# Tuning a nanobody against a putative phage head-tail adaptor

The target is a putative phage head-tail adaptor: MNNVLFIDPGQLTSELALEAMQPLPDGMGGYAETWSEIAMVWGRIEPVSSTQKDFGARPQPEVTHRILMCFREDISTDKRLRKAGRIFALRSVHDPDESGRYLICLAREEGR

The starting nanobody, numbered sequentially along its chain: QLQLVESGGGLVQAGGSMRLSCAASGTSRIYSAGWHRQAPGKQRELVAKIGTTLTNYDDSVKGRFTISRDNTKNTVYLQMNSLKVEDTAVYYCAAEFYDGNGDPYWGQGTQVTVSS

Backbone model:
């Protein structure tokens, strides 16, 4: 349980695109979802494994990954993260020690 | 099989320069990469990292080391200037690939020795 309080920024080695959804009118009274990159960030992507059962708690069924990064205010569940062709829909975002240094995102990789 | 091969290490005088190379074999393209180093009896530490857009450096090497990449050669470089004896270590390349699972692949390491 102390990995939330002991984040090594040297382990934030995955470059991730932060994307925001922009609804685009389709000209027929509806909308297409489009995503635009608003930032690039360094993070660490950790798969959520079945060994989480060893804590006596189960992860949320739709969560596939935990993503660690430096704190920023524009990370919320209406955003997504992209690494190359991999898309991570954000399910929760929190500052693990409320210090304003780091964020933990629980995410579902789309297509899984 | 995908491999990372470091080269360019060796012996150099303090104040000198050296360039390390890390070439990826196979068809997978490097997404992001970094150089790490491990001195005897010490933990491996990140030295520099490079993505498609971002770079970052450990404070101990800022202004002296430059990480770069050549995507046509699928290769990452570390230019090390103003070398100090405390830079002596085995230097490891680590890279993530576009078709990877998120964990980096590691090279075998190349020795850098800085003599006074």
């Amino acid at each position: 349980m102390n990995n939330v309080l002991f984040i090594d920024p040297g382990q934030l080695t995955s470059e991730l695109a932060l994307e925001a959804m922009q609804p685009l009118p389709d000209g027929m009274g509806g909308y297409a979802e489009t995503w635009s990159e608003i930032a690039m960030v360094w993070g660490r992507i950790e798969p959520v494994s079945s060994t989480q059962k060893d804590f006596g708690a189960r992860p949320q069924p739709e969560v596939t990954h935990r993503i660690l990064m430096c704190f920023r205010e524009d990370i919320s569940t209406d955003k997504r993260l992209r690494k190359a062709g991999r898309i991570f829909a954000l399910r929760s975002v929190h500052d693990p020690d409320e210090s304003g240094r780091y964020l933990i995102c629980l995410a579902r990789e789309e297509g899984r | 099989q995908l491999q990372l091969v470091e080269s360019g290490g060796g012996l150099v005088q303090a104040g000198g320069s050296m360039r390390l190379s890390c070439a990826a074999s196979g068809t997978s393209r490097i997404y992001s990469a970094g150089w790490h180093r491990q001195a005897p009896g010490k933990q491996r530490e990140l030295v520099a990292k490079i993505g498609t857009t971002l770079t970052n450096y450990d404070d101990s090497v800022k202004g002296r080391f430059t990480i770069s990449r050549d995507n046509t050669k699928n290769t990452v470089y570390l230019q090390m200037n103003s070398l100090k004896v405390e830079d002596t270590a085995v230097y490891y390349c680590a890279a993530e690939f576009y078709d990877g699972n998120g964990d980096p692949y590691w090279g075998q390491g190349t020795q850098v020795t800085v003599s006074s």

All structures and binding outcomes here are computed, and none has been tested by experiment.

## G51S

Putting serine in place of the nanobody's Gly51, in CDR2, is expected to reduce affinity sharply. Gly51 only grazes the target's Glu15 and Trp42, yet with serine the model finds no convincing complex. There may be too little room here for even a small side chain. The starting design remains the running best.

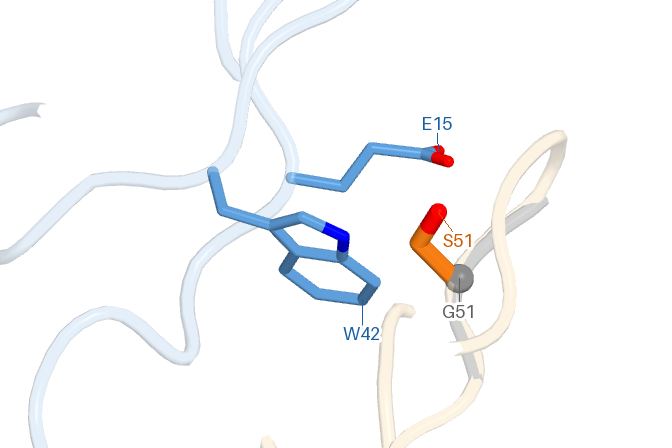
G51S laid onto the earlier pose, with the old residue in gray, the new side chain in orange, and target Glu15 and Trp42 in blue. Throughout, dashed lines are the polar contacts of just the one model drawn; the discussion ignores those that don't recur across predictions.

## E96Y

In CDR3, E96Y brings a large predicted loss. The binder's Glu96 rests against the target's Ser14, hydrogen-bonds to it, and forms a salt bridge with target Lys83. The tyrosine variant cannot be placed reliably, plausibly because a bulky, neutral ring cannot replace that charge pairing.

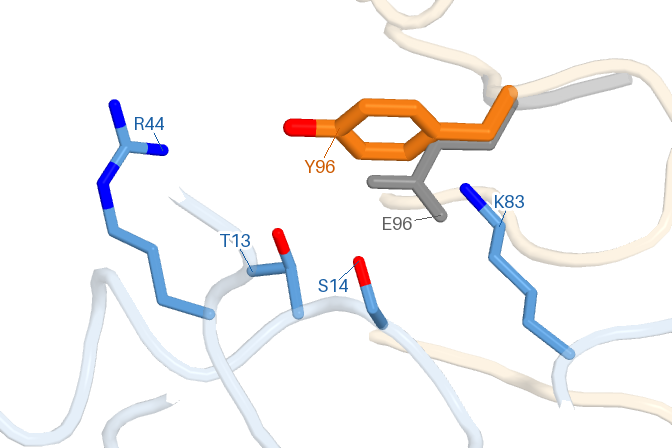
E96Y on the earlier pose, with target Thr13, Ser14, Arg44 and Lys83.

## N101D

The CDR3 mutation N101D is predicted to strengthen binding. Both asparagine and aspartate make only glancing contact with the target's Arg86, so direct contacts do not explain the gain, although a negative charge near arginine may help. This variant becomes the running best, and Asp101 carries forward.

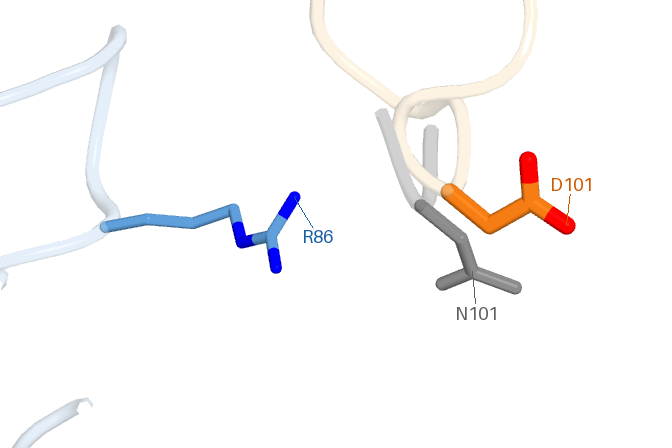
N101D beside target Arg86.

## G51S and L54Y

Pairing G51S with L54Y in CDR2 is predicted to be very damaging. The binder's Leu54 lies against target Glu15, Met40, Val41 and Trp42, a largely hydrophobic patch, while its backbone hydrogen-bonds to Glu15. The double mutant has no dependable binding mode. Since G51S has that effect alone, tyrosine's part is unknown.

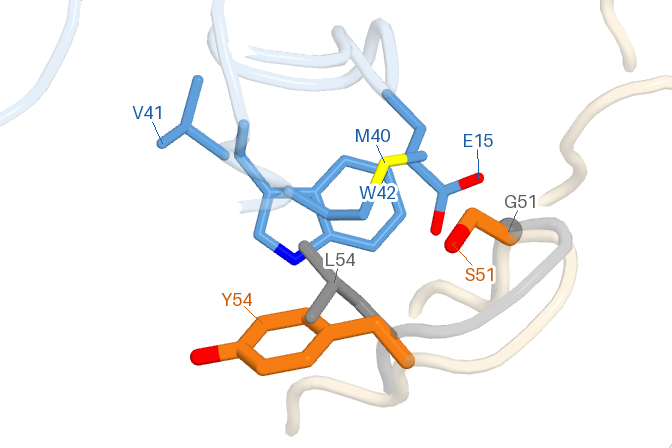
G51S and L54Y on the earlier pose, with target Glu15, Met40, Val41 and Trp42.

## S32N and L54R

With S32N in CDR1 and L54R in CDR2, the nanobody is much less likely to bind, by the model. Ser32 only brushes target Thr13 in the running best, whereas Leu54 covers the hydrophobic patch. No credible complex emerges. A charged arginine may suit that patch poorly, but the larger residue at 32 could also be responsible.

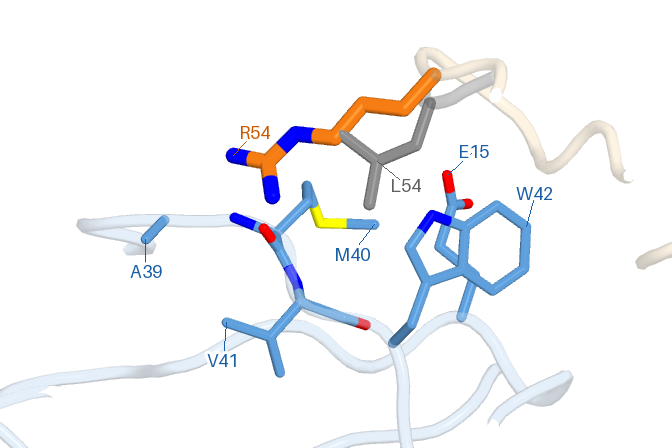
L54R on the earlier pose, with target Glu15, Met40, Val41 and Trp42.

## S32I

On its own, S32I is predicted to weaken binding greatly. Serine's light contact with target Thr13 gives little warning, but with isoleucine the model cannot settle on a placement. The larger, branched side chain may be hard to fit in this setting.

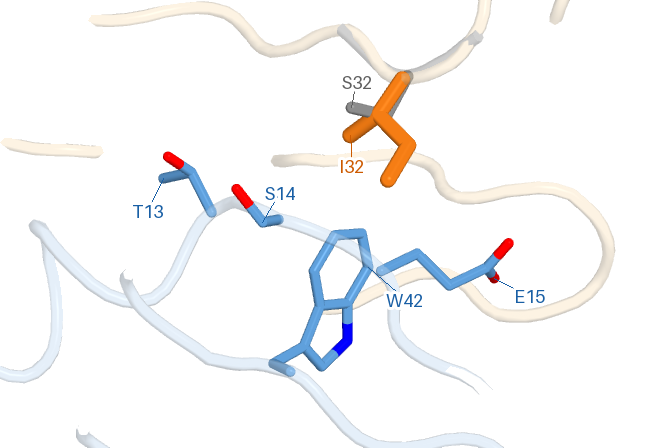
S32I on the earlier pose, with target Thr13, Ser14, Glu15 and Trp42.

## S32I and N56H

Combining S32I with the CDR2 mutation N56H gives a large predicted loss. The binder's Ser32 and Asn56 only skim target Thr13 and Trp42, respectively, and the variant has no trustworthy interface. Histidine does not rescue S32I, and its own effect cannot be separated out.

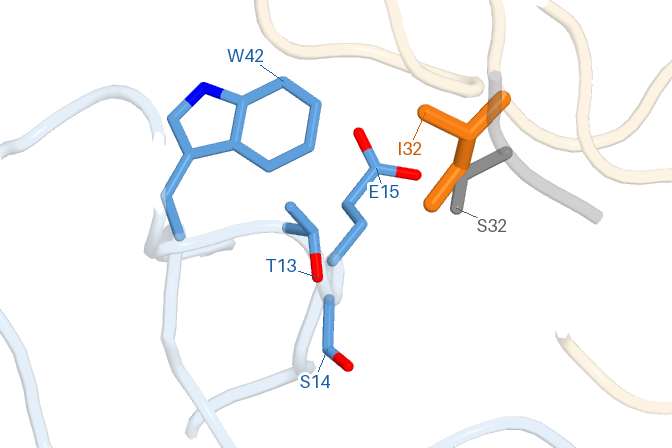
S32I with target Thr13, Ser14, Glu15 and Trp42.

## E96K

Reversing a CDR3 charge with E96K is expected to reduce affinity severely. Where glutamate pairs with target Lys83 and hydrogen-bonds to Ser14, lysine would bring two positive charges together. That repulsion is a plausible reason why no clear binding mode survives.

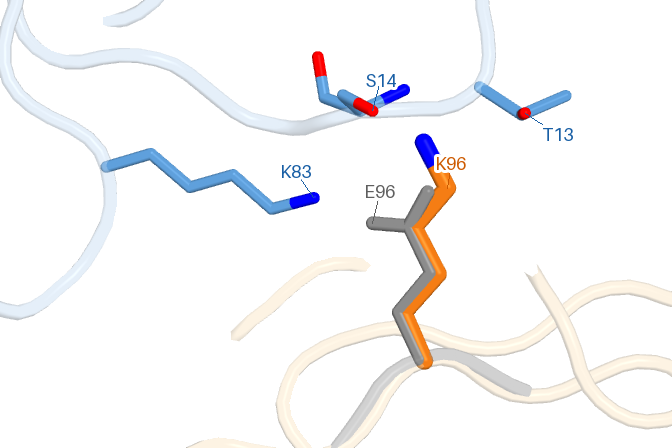
E96K on the earlier pose, with target Thr13, Ser14 and Lys83.

## K49I and E96H

Together, K49I in CDR2 and E96H in CDR3 are predicted to be highly damaging. The binder's Lys49 hydrogen-bonds to the backbone of target Leu12 and lies along Thr13 and Trp42. Isoleucine's side chain cannot make that bond, and histidine lacks the negative charge that pairs with target Lys83. Either change could explain the absence of a reliable complex.

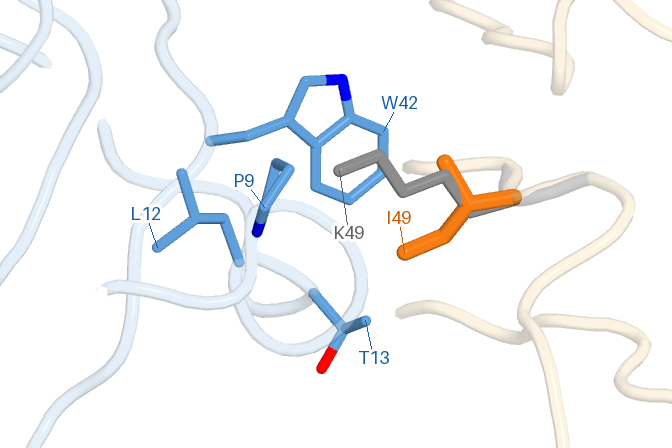
K49I on the earlier pose, with target Pro9, Leu12, Thr13 and Trp42.

## Y31H and L54F

The model rates a variant carrying Y31H and L54F as far less likely to bind. In CDR1, Tyr31 hydrogen-bonds to the backbone of target Glu15 and nestles against Glu15, Lys83 and Ala84. Histidine has a shorter reach, while phenylalanine may fit Leu54's patch poorly despite being hydrophobic. The variant's placement is uncertain, and neither mutation can be singled out.

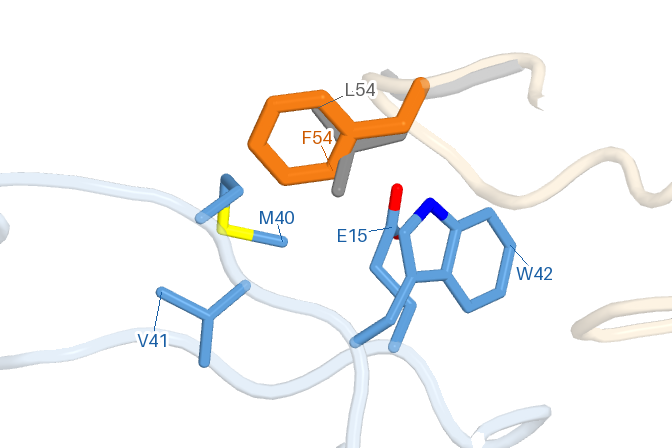
L54F on the earlier pose, with target Glu15, Met40, Val41 and Trp42.

## T52K and E96N

A large predicted loss follows from T52K with E96N. In CDR2, Thr52 hydrogen-bonds to target Glu15 through both its backbone and its side chain. Lysine could in principle pair with that glutamate, but no convincing complex forms. Losing the acid at binder position 96 is a likely contributor, in line with the other mutations that remove it.

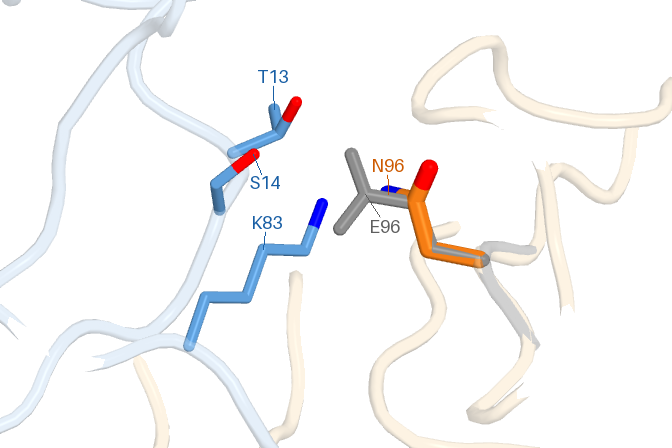
E96N on the earlier pose, with target Thr13, Ser14 and Lys83.

## T52V

T52V is predicted to be tolerated, with binding about unchanged. Valine resembles threonine without the hydroxyl, so it keeps the backbone hydrogen bond to target Glu15 and loses the side-chain one.

Other shifts may compensate. The binder's Thr53 trades its contact with target Met40 for another hydrogen bond to Glu15, Glu96 settles against target Lys83, and Gly100's backbone bonds to target Arg86. The running best keeps Thr52.

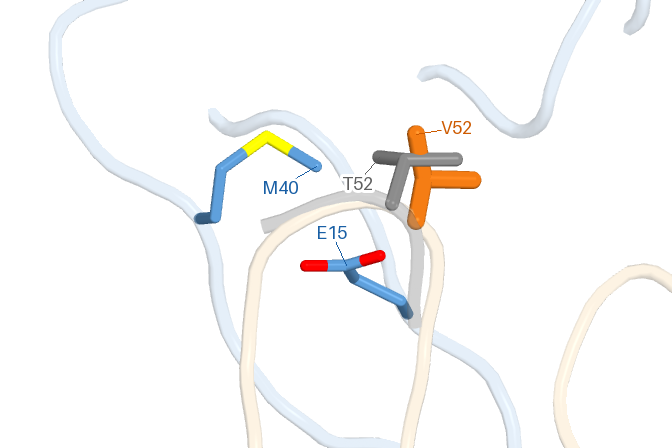
T52V beside target Glu15 and Met40.

## G51S and D103A

G51S with the CDR3 mutation D103A is predicted to weaken binding substantially. Asp103 has no consistent target contact in the running best, and Gly51 sits just within reach of target Glu15 and Trp42. As with every variant carrying Ser51, the complex is poorly defined, so this says little about alanine at 103.

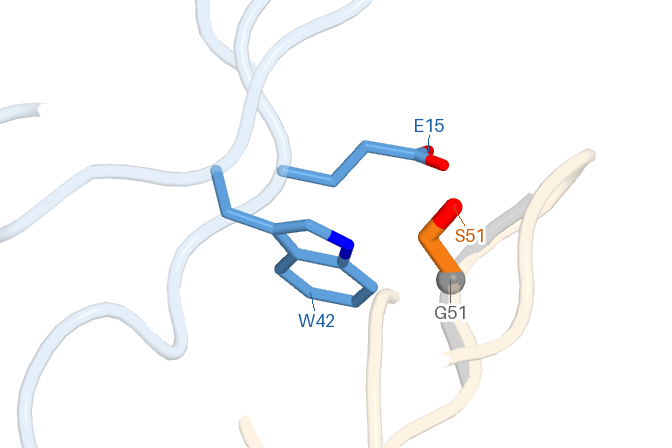
G51S on the earlier pose, with target Glu15 and Trp42.

## N56T

Expected affinity holds about steady with N56T. Threonine turns a faint CDR2 contact with target Trp42 into a hydrogen bond, and the binder's Ser32 also comes to rest on that tryptophan. Meanwhile, Lys49 loses its packing against target Thr13. An added hydrogen bond need not improve the interface as a whole, and this mutation is not kept.

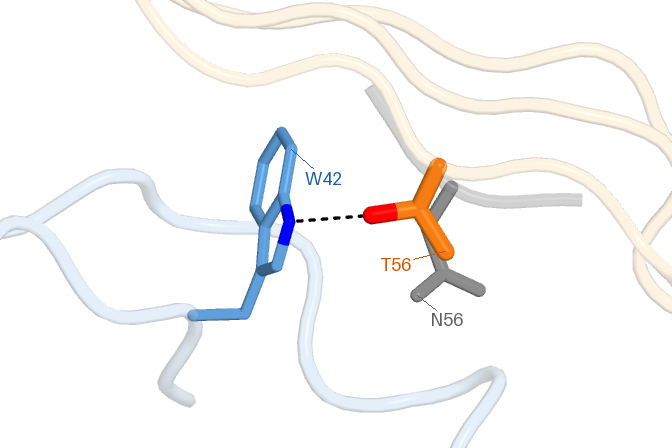
N56T beside target Trp42.

## T55I and G100S

T55I in CDR2 and G100S in CDR3 are jointly predicted to be advantageous. Position 55 loses its marginal contact with target Trp42. Position 100, previously without a lasting contact, now makes backbone hydrogen bonds to target Lys83 and Arg86.

Elsewhere, the binder's Phe97 backbone bonds to Lys83, Glu96 presses against that same lysine, and Asn56 hydrogen-bonds to target Trp42. A better-seated CDR3 may explain the gain, though neither mutation is tested alone. Both join N101D in the running best.

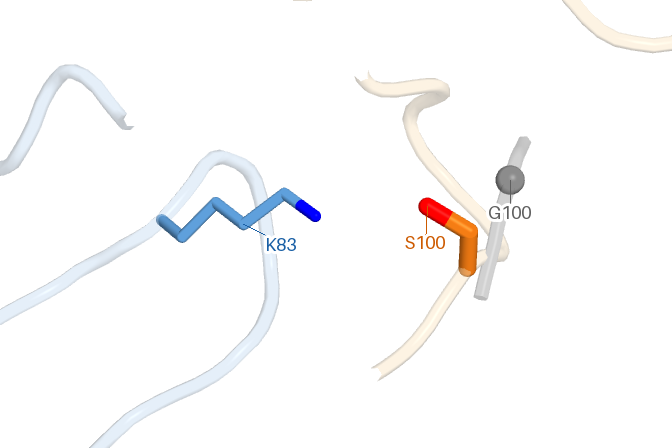
G100S beside target Lys83.

## S32I with Ile55 and Ser100 in place

On the updated running best, S32I is expected to reduce affinity steeply. Here Ser32 hydrogen-bonds to the backbone of target Thr13, which isoleucine's side chain cannot do, and the model again finds no reliable placement. Because isoleucine also fares badly when that bond is absent, poor fit seems the likelier cause.

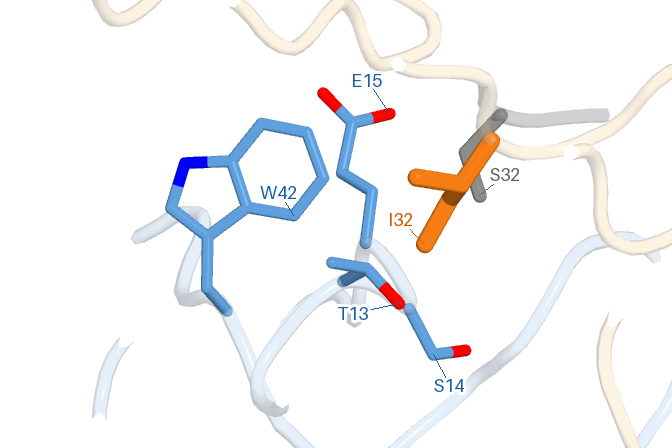
S32I on the earlier pose, with target Thr13, Ser14, Glu15 and Trp42.

## S32V and E96D

Combining S32V with E96D gives a large predicted gain. Valine gives up serine's hydrogen bond and instead fits against target Thr13, Ser14, Glu15 and Trp42. Aspartate, one carbon shorter than glutamate, retains the hydrogen bond to Ser14 and the salt bridge with Lys83, while losing its packing against that lysine.

Contacts also spread: the binder's His36 meets target Gly10, Lys49 bonds to the backbone of target Pro9, and Pro104 rests on target Thr13. In exchange, Tyr31 leaves target Ala84, and Asn56 loses its hydrogen bond to target Trp42.

Valine may fill a space that isoleucine overfills, or the shorter acid may let the nanobody sit differently. The credit belongs to the pair, and both enter the running best.

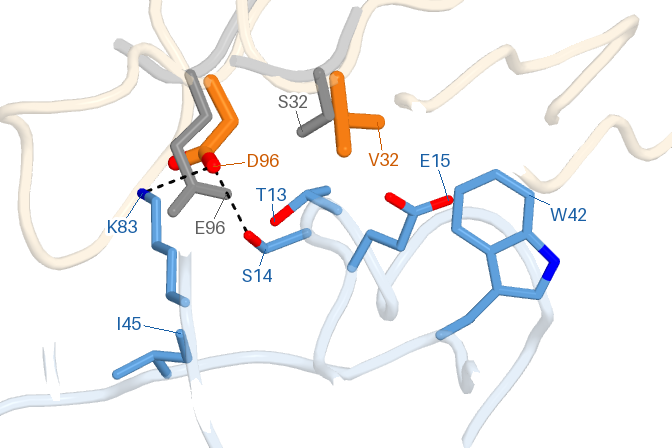
S32V and E96D with target Thr13, Ser14, Glu15, Trp42, Ile45 and Lys83.

## F97D

The CDR3 mutation F97D leaves predicted binding essentially unchanged. Both residues hydrogen-bond to target Lys83 through the backbone, which may be why such different side chains are tolerated. A backbone bond to target Arg86 passes from the binder's Ser100 to Asp99. The running best keeps Phe97.

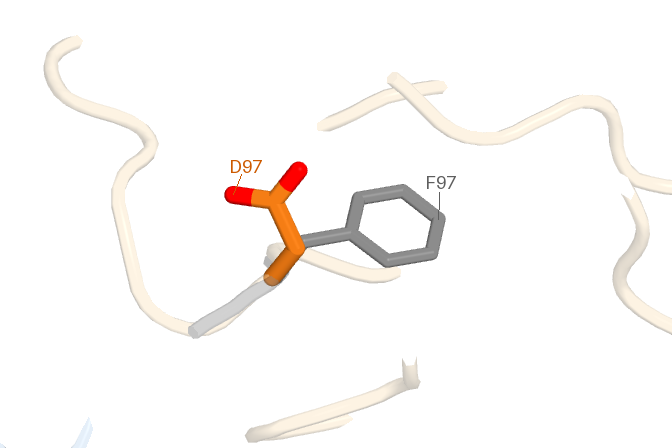
F97D, with no target residue close enough to be drawn.

## The final design

The best design overall carries S32V, T55I, E96D, G100S and N101D. Its interface is confidently modelled, and it is predicted to bind far better than the starting nanobody.

Final sequence: QLQLVESGGGLVQAGGSMRLSCAASGTSRIYVAGWHRQAPGKQRELVAKIGTTLINYDDSVKGRFTISRDNTKNTVYLQMNSLKVEDTAVYYCAADFYDSDGDPYWGQGTQVTVSS

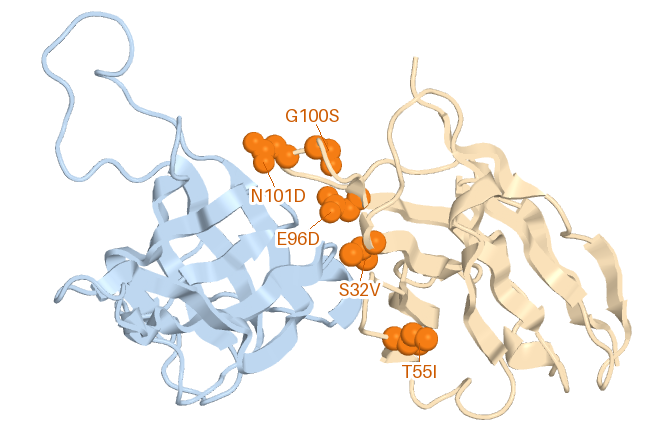
The final complex, with the target in pale blue, the binder in pale orange, and side chains that differ from the start as orange spheres.

## What this target wants from a binder

The predictions favor an acid at binder position 96, facing target Ser14 and Lys83. Glutamate and aspartate both serve, while every variant lacking that charge shows a large predicted loss. At binder position 32, they favor a compact side chain: serine is accommodated, and valine paired with Asp96 does best.

Around target Glu15 and the patch from Met40 to Trp42, the favored binder keeps aromatic Tyr31, tiny Gly51 and aliphatic Leu54. Its residues 52 to 54 hold Glu15 through backbone hydrogen bonds, and the hydroxyl at 52 appears dispensable. The long Lys49 side chain reaches the target backbone at Pro9 and Leu12, while framework residues His36 and Leu46 cover target Gly10. Positions 31, 49 and 54 change only alongside other mutations, so their exact requirements are less certain.

In CDR3, the predictions favor backbone hydrogen bonds and acidic side chains facing the target's basic residues. In the final model, the backbones of Phe97 and Ser100 engage target Lys83, Gly102 pairs with the backbone of target Ile45, and Asp103 forms a salt bridge with target Arg44. Asp101 now bridges to target Arg86 and hydrogen-bonds to His65, although the target's like-charged Glu109 lies close by. Extra negative charge does not automatically help, as F97D shows.

The changes the predictions most clearly disfavor are serine at binder position 51, isoleucine at 32 (tested only alongside Glu96), and loss of the acid at 96.